# Mutating an antibody Fv against a LytTR family regulator

How can an antibody cover exposed hydrophobic side chains while satisfying the polar groups among them? That is the problem at this site on a LytTR family transcriptional regulator from Emticicia, where phenylalanine, isoleucine and methionine lie alongside histidines and threonines. All structures and binding effects described here are computed, not measured.

Target sequence: METKIRKPHRTHTKLLFKASENIVRLEANINYTTFILNGGKQKVMSYTLKMYDTILPHSFIRVNRSCIVNVNFIANLNFDHKTVVLKDGTEILISRRRLEAVRQNTLAVA

Starting Fv: VH: QVQLQQSGTELMRPGASVKISCKAFGYTFTKYVINWMKQRPGQGLDWIGYIDPLFGRTTNNRKFKGKATLTVDRSSSTAYMELSSLTSEDSAVYYCARGLPGPSALDYWGQGTLVTVSA VL: DIVLTQSPTYLAVSLGQRATISCRASESVEKIDLEFMHWYQQKPGQPPKLLIYRGDELESGIPARFSGSGSRTDFTLTINPVETDDVATYYCQQTLGKVRTFGSGTKLEIK

Numbering is sequential along each chain, with no antibody scheme applied. Each candidate is built from the best design so far and compared with it.

## Heavy-chain L54H and light-chain I32L

Heavy-chain L54, in CDR-H2, grazes target N72 and A108. Light-chain I32, in CDR-L1, nestles among target H12, Y47, M51, Y52 and I55, its backbone hydrogen-bonding to H12. If you make both mutations, predicted binding goes down. No reliable pose emerges to show why, and the pair is dropped.

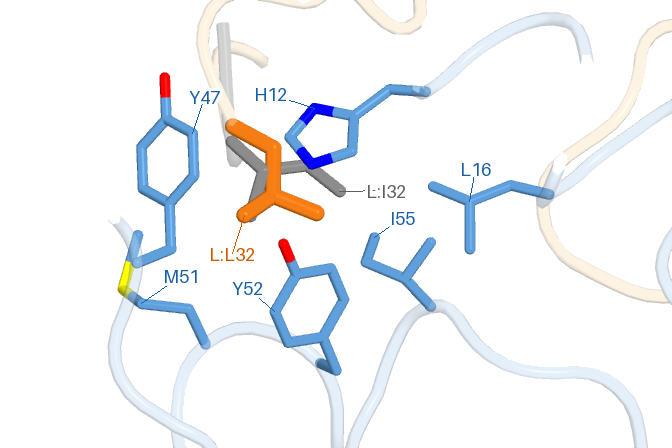
Light-chain I32L near target H12, Y47 and I55, with the old side chain gray, the new one orange and target residues blue. In every panel, a dashed line is a polar contact in that particular model; a bond that most other predictions lack is treated as absent in the text.

## Light-chain L34I and D56S

Light-chain L34 (CDR-L1) rests against target H12 and F17, while D56 (CDR-L2) has no steady partner. As far as predicted binding goes, the pair is neutral and is not kept. Isoleucine retains F17, but its H12 contact and the light-chain I32 backbone hydrogen bond disappear. Covering F17 may be this position's main job.

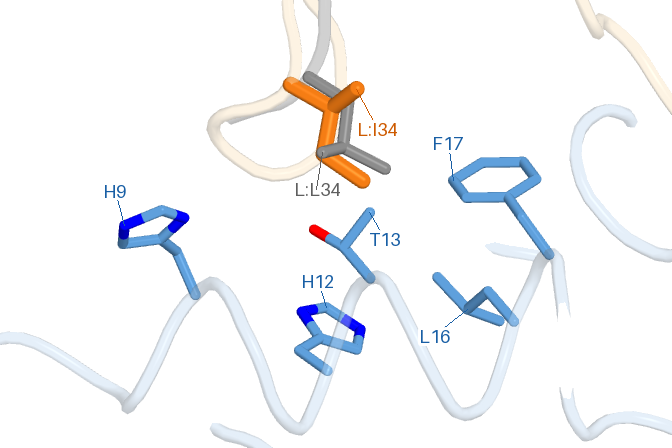
Light-chain L34I near target H12, T13 and F17.

## Heavy-chain Y50F and light-chain L34R

Heavy-chain Y50 (CDR-H2) touches and hydrogen-bonds to target H58; light-chain L34 covers target H12 and F17. These mutations leave the Fv a much weaker predicted binder. The pose is uncertain, but losing a hydroxyl or putting charge against F17 could each be costly.

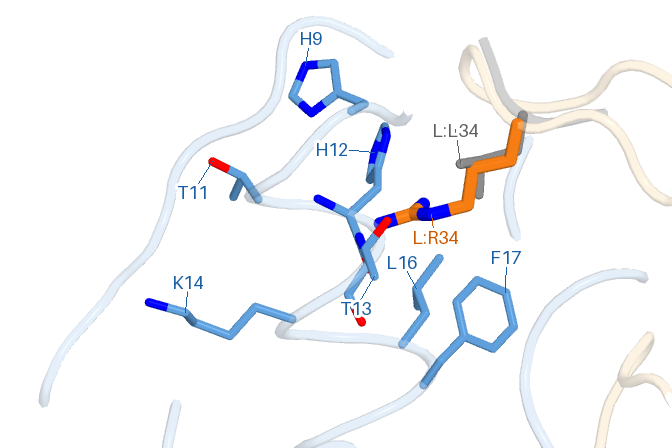
Light-chain L34R, laid onto the earlier pose, near target H12 and F17.

## Heavy-chain G56A, light-chain R54Q and D56S

Of these positions, only light-chain R54 (CDR-L2) steadily touches the target, at F17. Against the best design so far, this candidate loses on predicted affinity. Glutamine may cover an aromatic ring less well than arginine, though no dependable structure supports that.

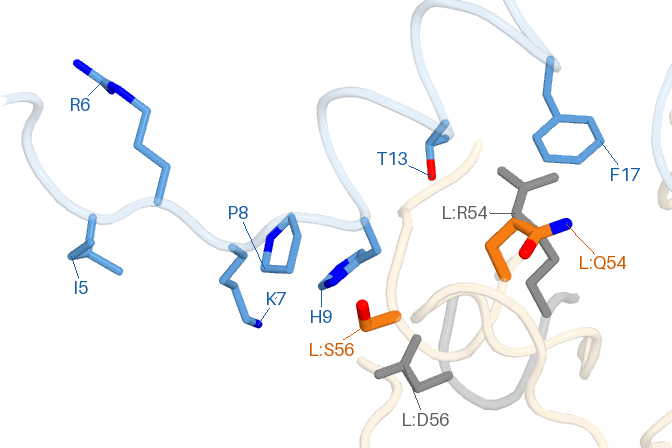
Light-chain R54Q and D56S near target K7, T13 and F17.

## Heavy-chain V33D, L54D and G102V, light-chain L34I

Heavy-chain V33 (CDR-H1) lacks a steady contact, heavy-chain L54 grazes target N72 and A108, and heavy-chain G102 (CDR-H3) skims target I55, L56 and P57. Light-chain L34 meets target H12 and F17. Relative to the best design so far, these mutations make a far better predicted binder, and all four carry forward.

Heavy-chain D33 now hydrogen-bonds to target H58, heavy-chain V102 fits against target F17 and P57, and heavy-chain D54 has no steady partner. Light-chain I34 covers target T13 and F17. Elsewhere, heavy-chain L100 gains target F17, light-chain R54 gains target T13, and light-chain K31 loses target I55. A carboxylate for the histidine and fuller burial of F17 plausibly explain the gain, though no mutation is isolated.

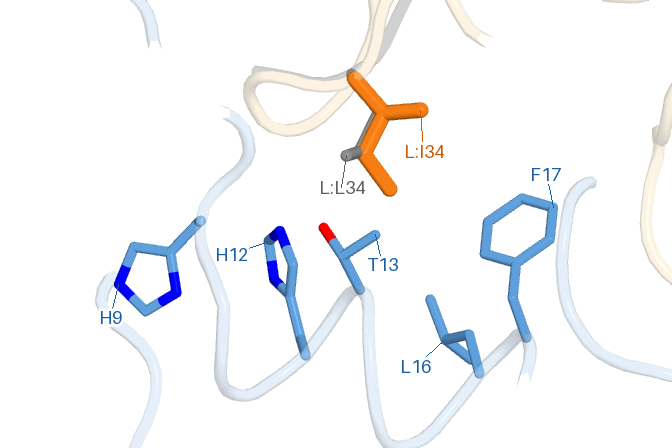
Light-chain L34I near target T13, L16 and F17.

## Heavy-chain Y50N, light-chain I32W and L96Y

Heavy-chain Y50 lies against target H58, light-chain I32 fills the niche around target Y47 and M51, and light-chain L96 (CDR-L3) brushes target I55. This candidate's modelled binding is far weaker than that of the best design so far. Its placement is unresolved, but tryptophan may overfill the niche.

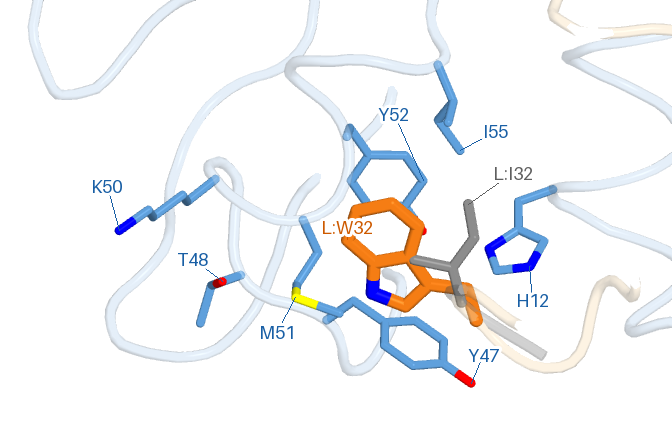
Light-chain I32W, laid onto the earlier pose, near target Y47, M51 and Y52.

## Light-chain D33Y and F36N

In light-chain CDR-L1, D33 skims target P8, H9 and Y47, while F36 leans on target I55. If you make these mutations, predicted binding falls steeply. No clear pose results; small, polar asparagine is probably a poor partner for I55.

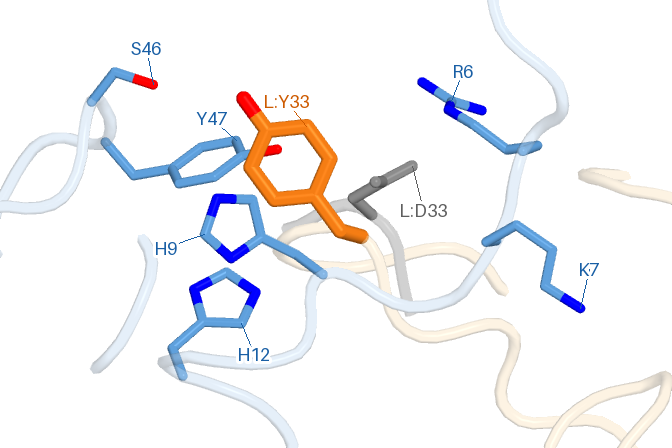
Light-chain D33Y, laid onto the earlier pose, near target H9 and Y47.

## Light-chain K31V and R54Y

Light-chain K31 (CDR-L1) lies along target M51 and hydrogen-bonds to target T54; light-chain R54 covers target T13 and F17. For predicted binding, the pair is strongly detrimental. The new contacts are unknown, but valine lacks both lysine's reach and its hydrogen-bonding tip.

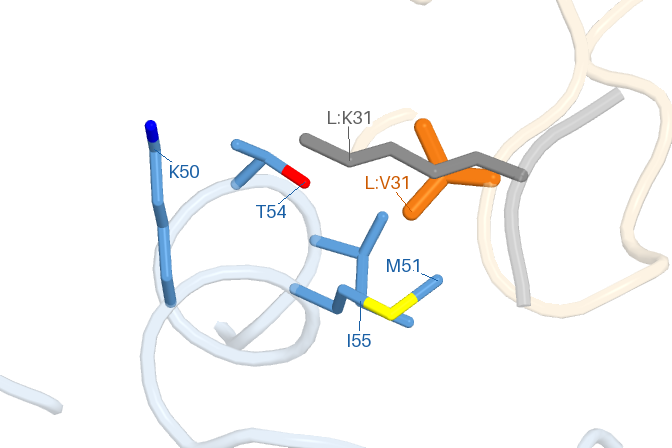
Light-chain K31V near target M51 and T54.

## Heavy-chain R57N, light-chain I32D, E35W and R54T

Heavy-chain R57 (CDR-H2) hydrogen-bonds to target N105 and the H58 backbone. On the light chain, I32 occupies its niche, E35 lacks a steady partner, and R54 meets target T13 and F17. The mutations leave a much weaker predicted binder, with no settled pose. Burying aspartate in a largely nonpolar niche is one possible penalty.

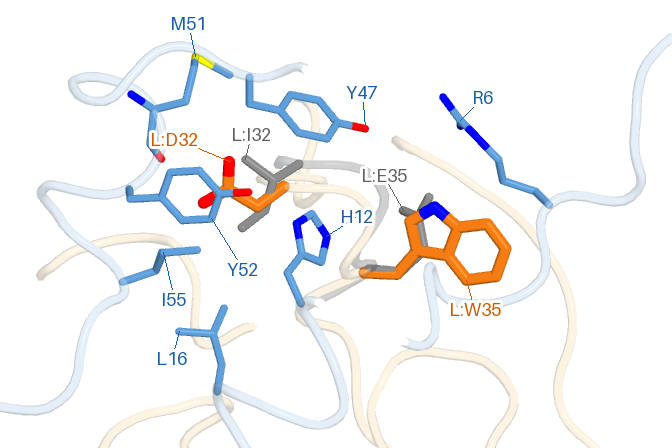
Light-chain I32D and E35W, laid onto the earlier pose, near target H12, Y47 and M51.

## Light-chain K31G, I34T, F36V and D56E

Light-chain K31 engages target M51 and T54, I34 covers target T13 and F17, F36 meets target I55, and D56 grazes target P8. Against the best design so far, this candidate loses heavily on predicted affinity. Its geometry is uncertain, but shrinking three contacting side chains probably strips away hydrophobic coverage.

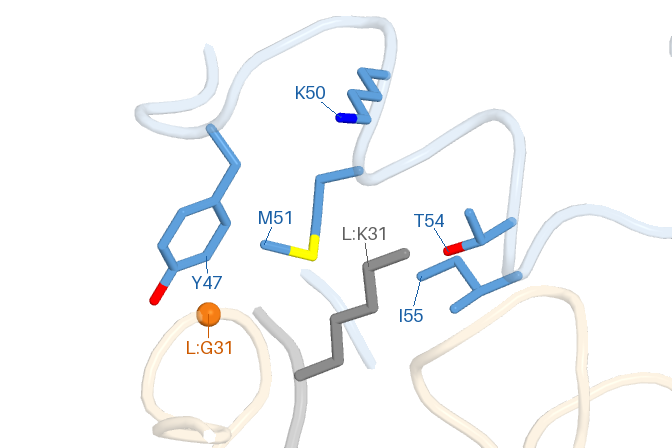
Light-chain K31G near target M51, T54 and I55.

## Heavy-chain D33T and P101V, light-chain K31F and I34Q

Heavy-chain D33 hydrogen-bonds to target H58, and heavy-chain P101 touches target P57 and H58. Light-chain K31 engages target M51 and T54, and light-chain I34 meets target T13 and F17. The changes make the Fv a far poorer predicted binder. Without a trustworthy pose, lost hydrogen bonds are only a suspected cause.

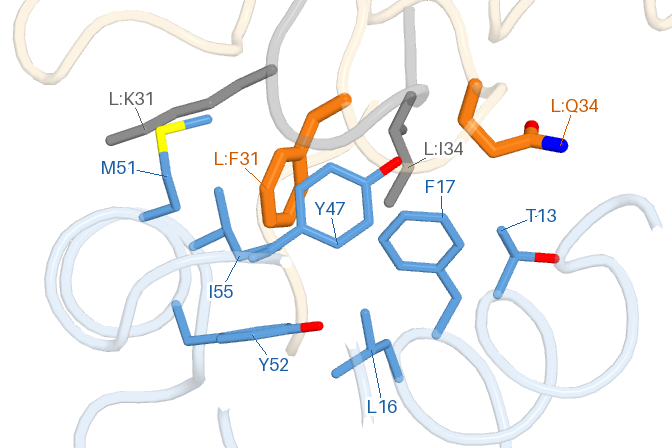
Light-chain K31F and I34Q near target F17 and M51.

## Heavy-chain V102W, light-chain I34R, F36R and R54K

Heavy-chain V102 and light-chain I34 and R54 surround target F17, while light-chain F36 touches target I55. Computed binding here is far weaker than that of the best design so far. No convincing complex emerges; added bulk and two new charges probably suit this hydrophobic patch badly.

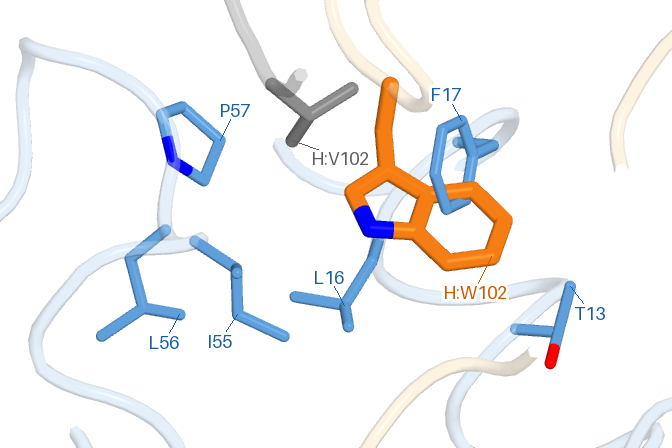
Heavy-chain V102W, laid onto the earlier pose, near target F17 and P57.

## Heavy-chain L100M and V102L, light-chain I32F and E57Y

Heavy-chain L100 and V102 contact target F17, light-chain I32 sits in its niche, and light-chain E57 has no lasting contact. If you make these mutations, predicted binding drops sharply. The pose is unclear, but the contacting positions all stay hydrophobic, suggesting that shape matters too.

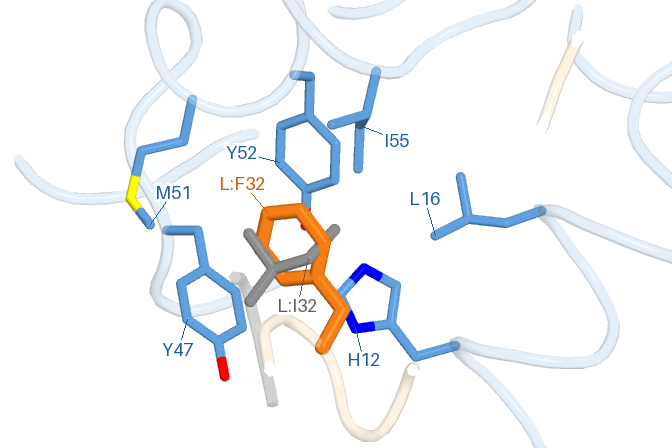
Light-chain I32F near target H12, Y47 and Y52.

## Heavy-chain L106F and light-chain M37L

Neither heavy-chain L106 (CDR-H3) nor light-chain M37 (CDR-L1) steadily touches the target. As far as predicted binding goes, the pair is beneficial, and both carry forward. The new residues also lack steady contacts, so the interface does not explain the gain. They might support the loops from within.

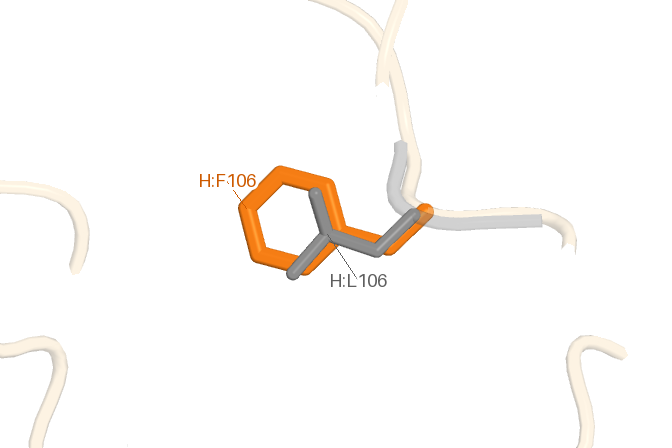
Heavy-chain L106F, with no target residue close enough to draw.

## Light-chain I32L and D33G

Light-chain I32 holds its niche, and light-chain D33 now forms a salt bridge with target R10. These mutations leave a weaker predicted binder. Leucine keeps isoleucine's partners and backbone hydrogen bond, whereas glycine only brushes target H9 and Y47. The lost bridge may be responsible, but both candidates containing light-chain I32L fare worse, so leucine may contribute.

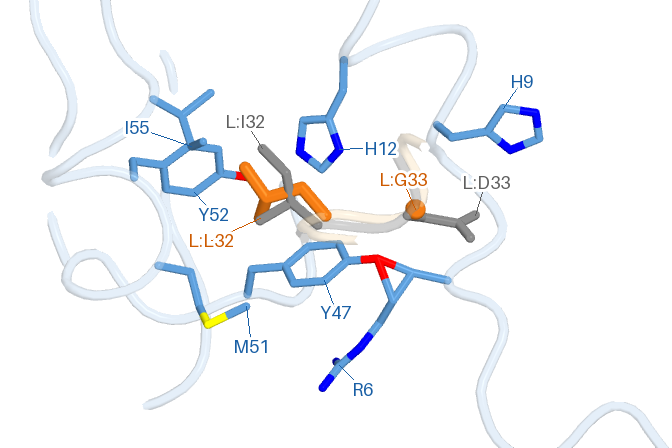
Light-chain I32L and D33G near target H9, H12 and Y47.

## Heavy-chain P103T, light-chain D33I and R54D

Heavy-chain P103 rests on target I55, light-chain D33 pairs with target R10, and light-chain R54 covers target T13 and F17. Against the best design so far, this candidate loses badly on predicted affinity. Its contacts are unresolved, but isoleucine cannot form the salt bridge, and aspartate probably covers F17 poorly.

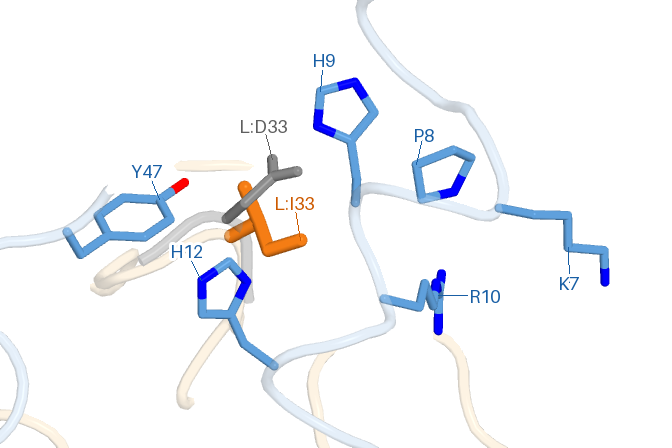
Light-chain D33I near target R10 and Y47.

## Heavy-chain D54V and G99S, light-chain D56S

Heavy-chain D54 (CDR-H2) and G99 (CDR-H3) lack steady partners, while light-chain D56 forms a salt bridge with target K7. Relative to the best design so far, the mutations make a better predicted binder, and all three are kept. None of the new residues holds a steady contact, so the gain is unexplained, although the K7 bridge appears dispensable.

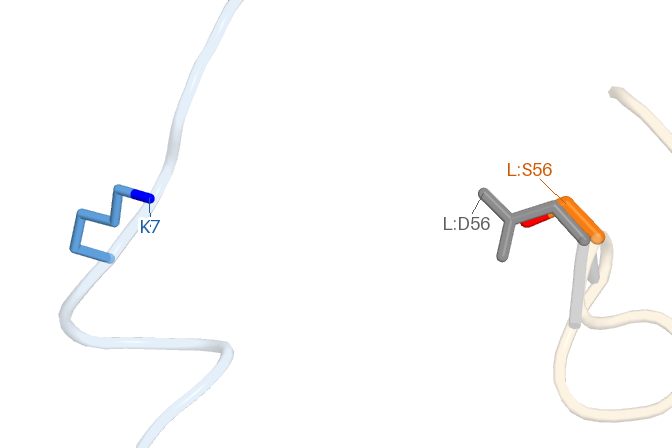
Light-chain D56S near target K7.

## What this target wants from a binder

The best design overall combines heavy-chain V33D, L54V, G99S, G102V and L106F with light-chain L34I, M37L and D56S. It is predicted to bind far better than the starting Fv, with a confidently modelled interface.

Final Fv: VH: QVQLQQSGTELMRPGASVKISCKAFGYTFTKYDINWMKQRPGQGLDWIGYIDPVFGRTTNNRKFKGKATLTVDRSSSTAYMELSSLTSEDSAVYYCARSLPVPSAFDYWGQGTLVTVSA VL: DIVLTQSPTYLAVSLGQRATISCRASESVEKIDIEFLHWYQQKPGQPPKLLIYRGSELESGIPARFSGSGSRTDFTLTINPVETDDVATYYCQQTLGKVRTFGSGTKLEIK

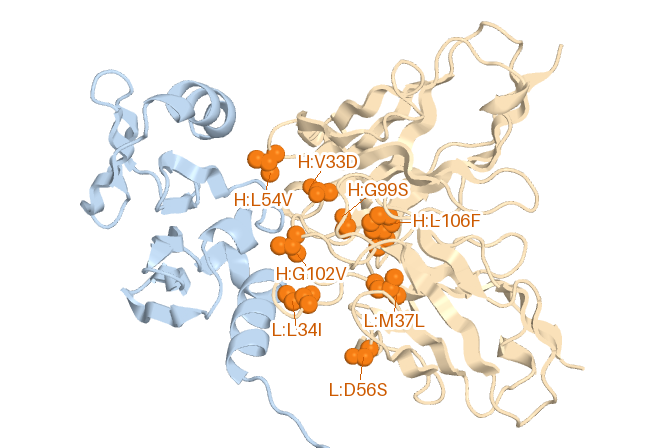
The final complex, with the target pale blue, the binder pale orange and side chains that differ from the start as orange spheres.

The predictions favor moderately sized hydrophobic side chains around target F17: heavy-chain L100 and V102 and light-chain I34, backed by the long light-chain R54. Heavy-chain P101 covers target P57, while heavy-chain P103 and light-chain F36 cover target I55. The niche at light-chain 32 appears to suit isoleucine.

They also favor well-placed polar partners. Target H58 receives a hydrogen bond from heavy-chain D33 and is flanked by heavy-chain Y50, D52 and F55. Long hydrogen-bond donors complete the interface, with heavy-chain R57 reaching target Q104 and N105, and light-chain K31 reaching target T54.

Because mutations always come in groups, each warning is an inference. The predictions argue against adding charge or large rings to the hydrophobic contacts, trimming the CDR-L1 side chains that cover them, and removing hydrogen-bonding groups that face the target.